Designing a nanobody against the bacterial endoribonuclease YoeB

This site on YoeB poses a mixed chemical problem. Nonpolar side chains from helices and strands need covering, while the backbone groups and charged residues beside them need new partners if they lose their water.

Target sequence: MGKIRQKIYRKIVELIKDIDRSPFLGLGKPEPLKYELSGFWSRRINDEHRLVYQVTDTEIVIIACKYHYAE

Starting nanobody: QVQLVESGGGLVQAGDSLRVSCAGSGFTFSYYNIGWFRQAPGKEREFVASIILNVVTLYADSVRGRFTISRDNAESMMYLQMNSLKPEDTAVYYCAAWLFSIKNGGLTIAGVYWGQGTQVTVSS

The predicted pose of the binder on its target:
Amino acid sequence: MGKIRQKIYRKIVELIKDIDRSPFLGLGKPEPLKYELSGFWSRRINDEHRLVYQVTDTEIVIIACKYHYAE
Amino acid sequence: QVQLVESGGGLVQAGDSLRVSCAGSGFTFSYYNIGWFRQAPGKEREFVASIILNVVTLYADSVRGRFTISRDNAESMMYLQMNSLKPEDTAVYYCAAWLFSIKNGGLTIAGVYWGQGTQVTVSS
Repeated sequence: MGKIRQKIYRKIVELIKDIDRSPFLGLGKPEPLKYELSGFWSRRINDEHRLVYQVTDTEIVIIACKYHYAE
Repeated sequence: QVQLVESGGGLVQAGDSLRVSCAGSGFTFSYYNIGWFRQAPGKEREFVASIILNVVTLYADSVRGRFTISRDNAESMMYLQMNSLKPEDTAVYYCAAWLFSIKNGGLTIAGVYWGQGTQVTVSS
């Protein structure tokens, strides 16, 4: 349990609820993505991480995606 | 066709280290949450470790401080480094990959892929 930064966890939970209410506007600077991720959107978790998601007719699917270069 | 293939299992002595690997193919590996689960004879499959949303790393209490999960998205690989192994760690180790979806203000699992497993046996 205590391995995770509580701040990051709380931010993710906050963003999930906000995306569900308003997929294209709201918290975390919503942006549409382009090129190979066309049709996806992002929200900022912090300076290094983003939530990336796709809105379909039936669900909102979250993918894992790093904003920065991998360590 | 989606596949997850574990490797690197074997027989080791208590106190030894072992590294197991999982190779993913047939899907965009980097999009997925990944994790390790294990099943000992006569027991239910239990969580070991995961990397969620490329941000959160989680461990079961029983392995915390001894096991390290990692991933290499360029090679579509994930790893579990297991140090200070105990007989209680004896199990078939499975890799898994899954997505979340948002429904009704919460997260649900959008799909799960499982590997076939690799046997790890730790003798006294």

Nothing here is measured: the structures are predicted, and each outcome is a computed judgment of the interface. Numbering runs sequentially along each chain, with no antibody scheme, and all mutations are in the binder.

At the start, Y31 in CDR1 lies against target L37 and I63, while CDR2 reaches target I8, I12, H49 and L51. In CDR3, F100 and I102 form backbone hydrogen bonds with target I62 and I60.

1. S30T/S101H leaves predicted affinity about the same. Position 30 in CDR1 only grazes target A64 with either residue. In CDR3, H101 keeps serine's packing against target E59 and V61 and adds a hydrogen bond to E59, without evident benefit. The starting design stays.

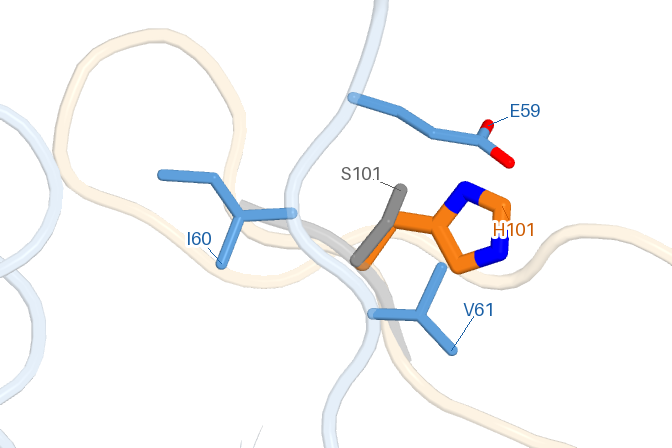
S101H beside target E59, I60 and V61, with the old side chain gray, the new one orange and target residues blue. These views use one predicted model apiece and draw its polar contacts as dashes; the text counts only contacts that most of the models share.

2. N54H/L58N/G111Y is predicted to bind more tightly. In CDR2, H54 gains a hydrogen bond to the backbone of target A64, and N58 bonds to target R5, where leucine had no lasting contact. In CDR3, Y111 supplies a ring that rests on target E59 and V61, plus a hydrogen bond to E59. These additions plausibly outweigh losses such as the bond from binder G105 to target D20, though none is isolated. All three mutations carry forward.

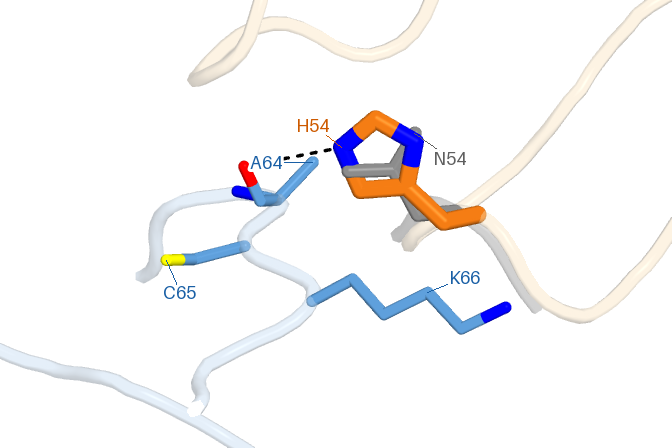
N54H with target A64, C65 and K66.

3. F100Q/S101T/L107F, all in CDR3, is expected to be a much weaker binder than the best design so far. Q100 keeps the backbone pairing with target I62 but loses phenylalanine's packing there. T101 exchanges hydrogen bonds to target E59 and I60 for packing, while F107 meets target I16 as leucine did. Losing nonpolar cover over the strand may contribute to the drop.

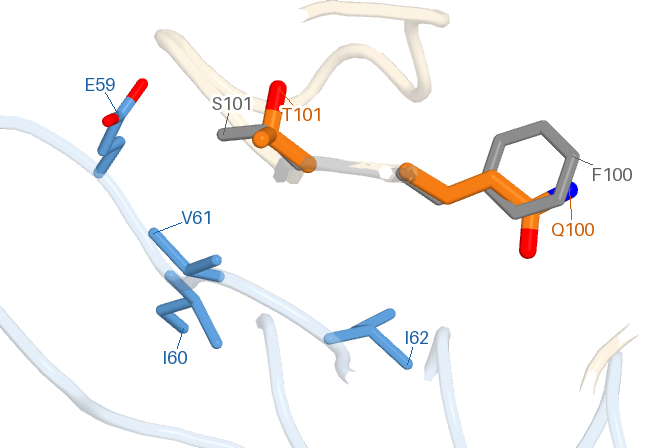
F100Q and S101T along target E59 to I62.

4. N33R/F100V/G105Q is expected to hurt greatly. Before mutation, binder F100 packs against target I62, while N33 in CDR1 and G105 in CDR3 only brush target A64 and D20, respectively. The candidate cannot be placed reliably on the target, so contacts cannot identify the cause.

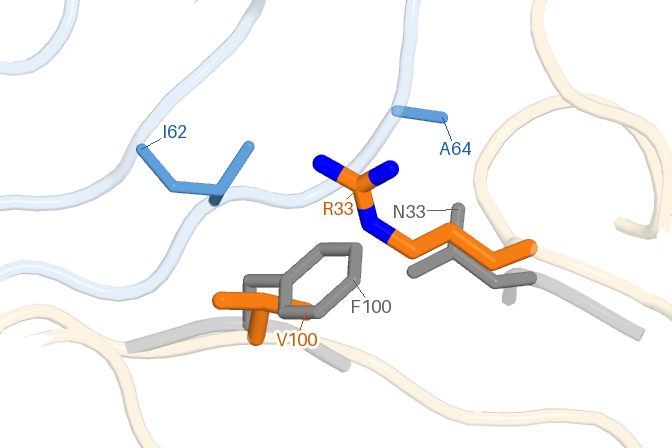
F100V and N33R with target I62 and A64.

5. With N33L/S101Q/K103L, predicted affinity is far lower. The CDR3 mutations replace a serine that hydrogen bonds to target E59 and I60 and a lysine that lies against E59. Disturbing this polar patch could be costly, but the modelled complex is too uncertain to show what the new residues do.

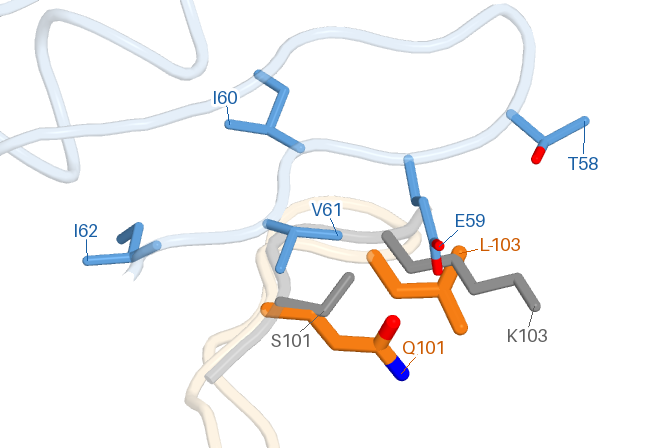
S101Q and K103L beside target T58 to I62.

6. L53G/G105S/Y111H is predicted to be roughly neutral. Glycine removes the CDR2 leucine's packing against target I12 and L51, and binder V55 loses its hold on target I8 and H49. Meanwhile S105 gains hydrogen bonds to target D20 and touches K17, and H111 retains a bond to target E59. Gains in CDR3 may offset losses in CDR2. The mutations are not kept.

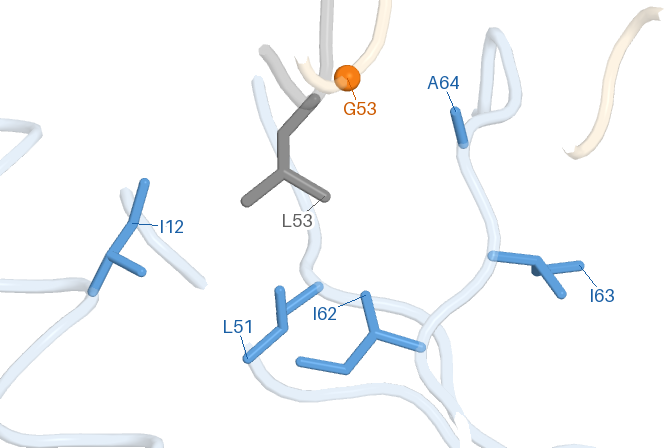
L53G with target I12, L51 and A64.

7. Y31S/V55Y/V56N is predicted to bind much more weakly. S31 loses tyrosine's packing against target L37 and I63 and its backbone bond with A64. In CDR2, the bulkier Y55 keeps target I8 but trades H49 for I12 and C65, while N56, like the valine before it, makes only marginal contact. Binder H54 and N58 also lose their hydrogen bonds, suggesting that both loops are unsettled.

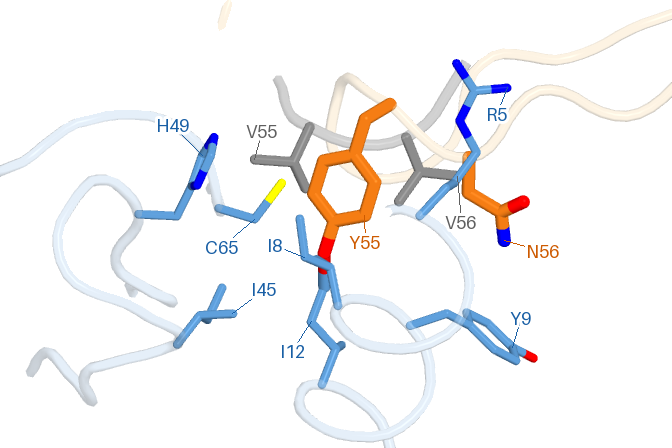
V55Y and V56N among target I8, Y9, I12, H49 and C65.

8. S30R/L53V/S101G is predicted to be strongly deleterious. R30 gains a salt bridge with target E36, but the shorter V53 scarcely reaches target I12, L51 and A64, and G101 loses the hydrogen bonds to target E59 and I60. Since candidate 6 tolerates glycine at binder position 53, shortening alone is an incomplete explanation. A more flexible CDR3 may matter too, as binder F100 stops packing against target I62.

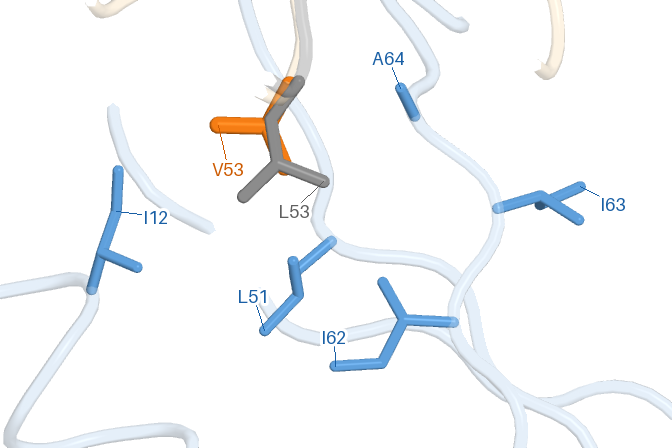
L53V facing target I12, L51 and A64.

9. Predicted affinity falls sharply with I102M/L107S. Binder I102 sits among target I16, I19, D20, I60 and I62, bridging helix and strand, and methionine keeps all of these but D20. S107 gives up leucine's contact with target I16, and binder F100 again loses its packing. Thinner nonpolar cover from CDR3 is a reasonable explanation.

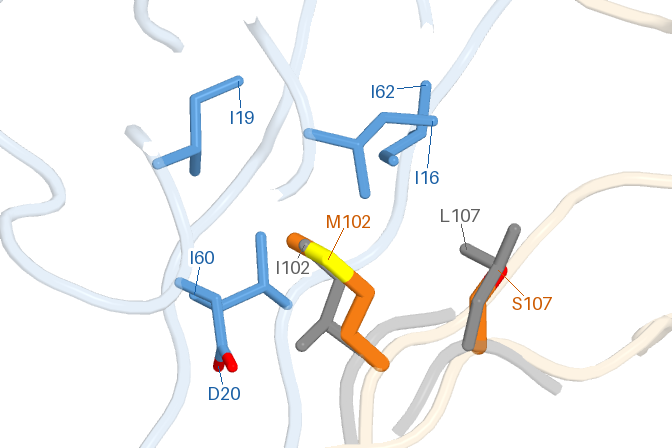
I102M and L107S with target I16, I19, D20, I60 and I62.

10. H54N/S101D/I102L is expected to be a far weaker binder. No dependable arrangement of the complex emerges, so reasons are conjectural. D101 would put a negative charge where serine bonds to target E59, and L102 changes the branching of the side chain between target I16 and I60. N54 restores the starting residue beside target A64.

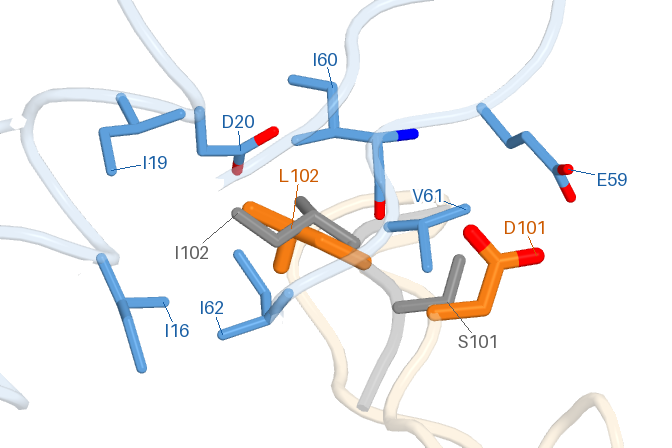
I102L and S101D near target I16, I19, E59 and I60.

11. V55I/S101V is expected to help. I55 meets target I8 and H49 as valine did, with one more carbon. V101 gives up serine's hydrogen bonds and packs against target E59 and V61. Valine favors extended backbones and may suit this strand pairing, although threonine makes the same contacts in candidate 3, where other mutations accompany it. Either mutation could supply the gain, and both enter the best design so far.

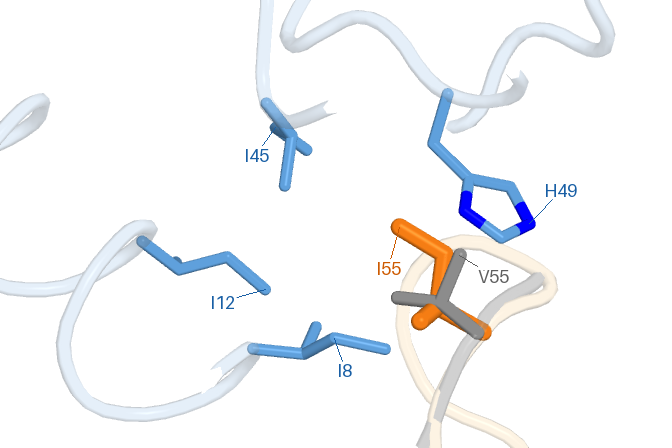
V55I with target I8, I12, I45 and H49.

12. For Y31P/F100Y/I102L, predicted affinity is much lower. Y100 and L102 preserve their predecessors' contacts. P31 still touches target I63 but loses L37 and the backbone bond with A64. Proline lacks both an aromatic ring and an amide hydrogen, which makes it the likeliest cause, though subtler CDR3 effects remain possible.

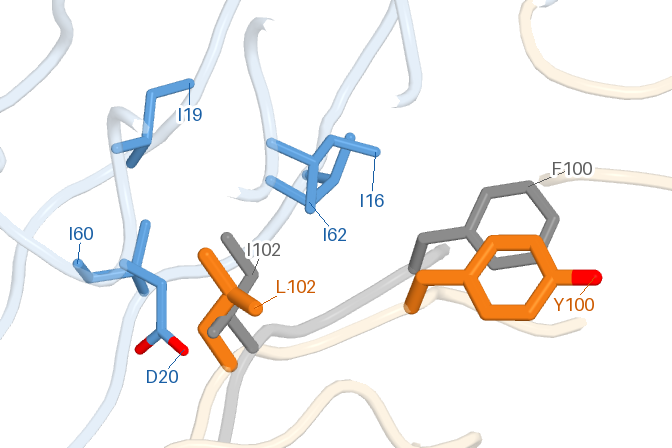
I102L and F100Y against target I16, I19, I60 and I62.

13. T28N/V56L/K103R is expected to be a stronger binder. L56 reaches target Y9 on the helix, whereas valine only skimmed R5. In CDR3, R103 turns lysine's packing against target E59 into a salt bridge. Position 28 in CDR1 has no stable contact before or after, so the other two mutations are the more plausible contributors. All three carry forward.

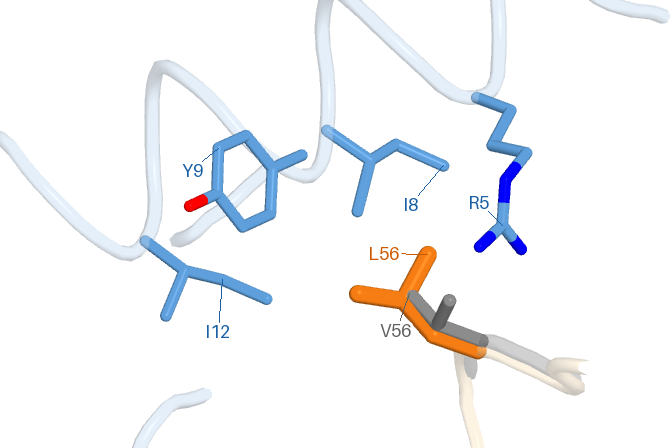
V56L beside target R5, I8, Y9 and I12.

14. Y31V/I55H/N58E is expected to hurt substantially. E58 replaces a hydrogen bond to target R5 with a salt bridge, but V31 retains only target I63, losing L37 and the A64 backbone bond. The more polar H55 leaves target I8 and H49 for C65 and K66. The new contacts apparently cannot repay the losses in both loops.

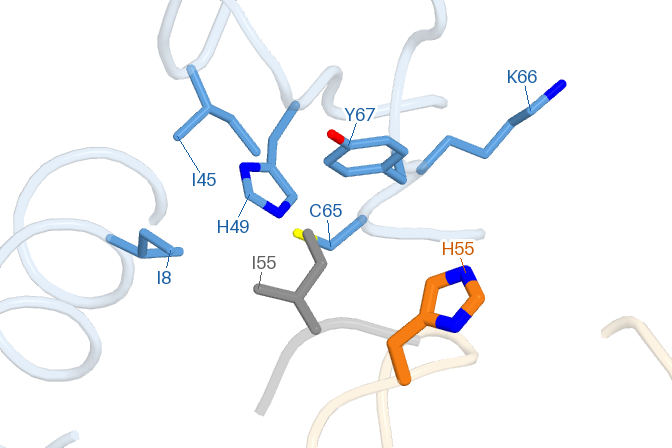
I55H with target I8, H49, C65 and K66.

15. H54N/R103K is predicted to bind about as tightly as the best design so far. N54 keeps target A64 but loses C65 and K66, and K103 returns from a salt bridge to simple packing against target E59. These reversions hint that the gains in candidates 2 and 13 owe more to their other mutations. H54 and R103 stay.

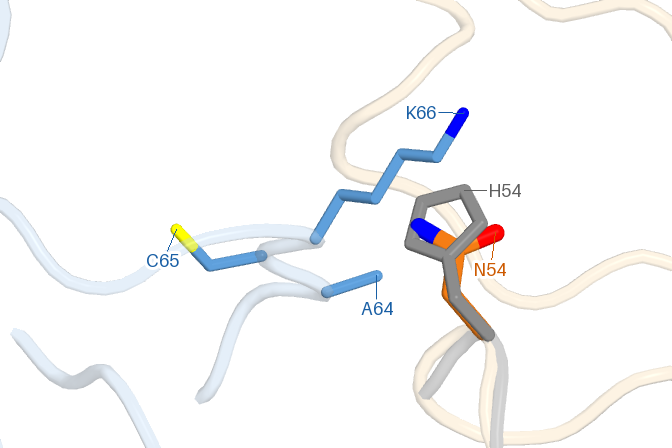
H54N beside target A64, C65 and K66.

16. Y32A/L53I/N58D is predicted to bind more weakly. Position 32 in CDR1 only grazes target A64 either way. I53 holds target L51 but loses I12, and D58 loses the hydrogen bond to target R5 despite its complementary charge. Either loss may contribute, as may a structural role for the removed tyrosine, and the candidate is set aside.

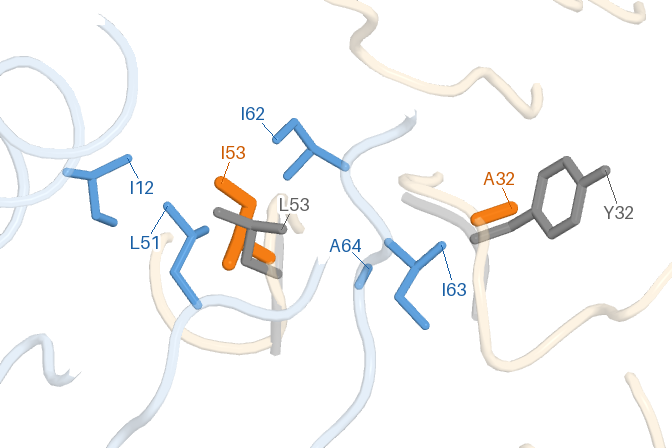
L53I and Y32A with target I12, L51 and A64.

The best design overall is candidate 13, which carries T28N/N54H/V55I/V56L/L58N/S101V/K103R/G111Y. It is predicted to bind far more tightly than the start, and its interface is modelled with confidence.

Final sequence: QVQLVESGGGLVQAGDSLRVSCAGSGFNFSYYNIGWFRQAPGKEREFVASIILHILTNYADSVRGRFTISRDNAESMMYLQMNSLKPEDTAVYYCAAWLFVIRNGGLTIAYVYWGQGTQVTVSS

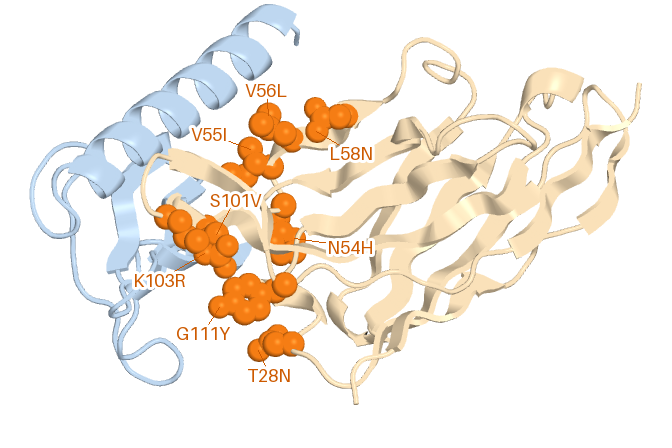
The final complex, with the target pale blue, the binder pale orange and side chains that differ from the start as orange spheres.

The predictions favor a binder that pairs with the target's backbone and covers the nonpolar surface around it. In CDR1 this means an aromatic Y31 over target L37 and I63. In CDR3 it means F100 and I102 paired with target I62 and I60, a compact V101 between them, and nonpolar L107 on target I16. In CDR2, aliphatic L53, I55 and L56 cover target I8, Y9, I12, H49 and L51.

At the edges, the predictions favor hydrogen bonds from binder N58 to target R5 and from binder Y111 to target E59. Binder positions 54 and 103 appear more forgiving, accepting histidine or asparagine and arginine or lysine, respectively. The predictions disfavor candidates that shrink binder Y31, alter F100 or I102, or gain a salt bridge while giving up nonpolar packing. Because every candidate combines mutations, these preferences for individual positions remain inferences.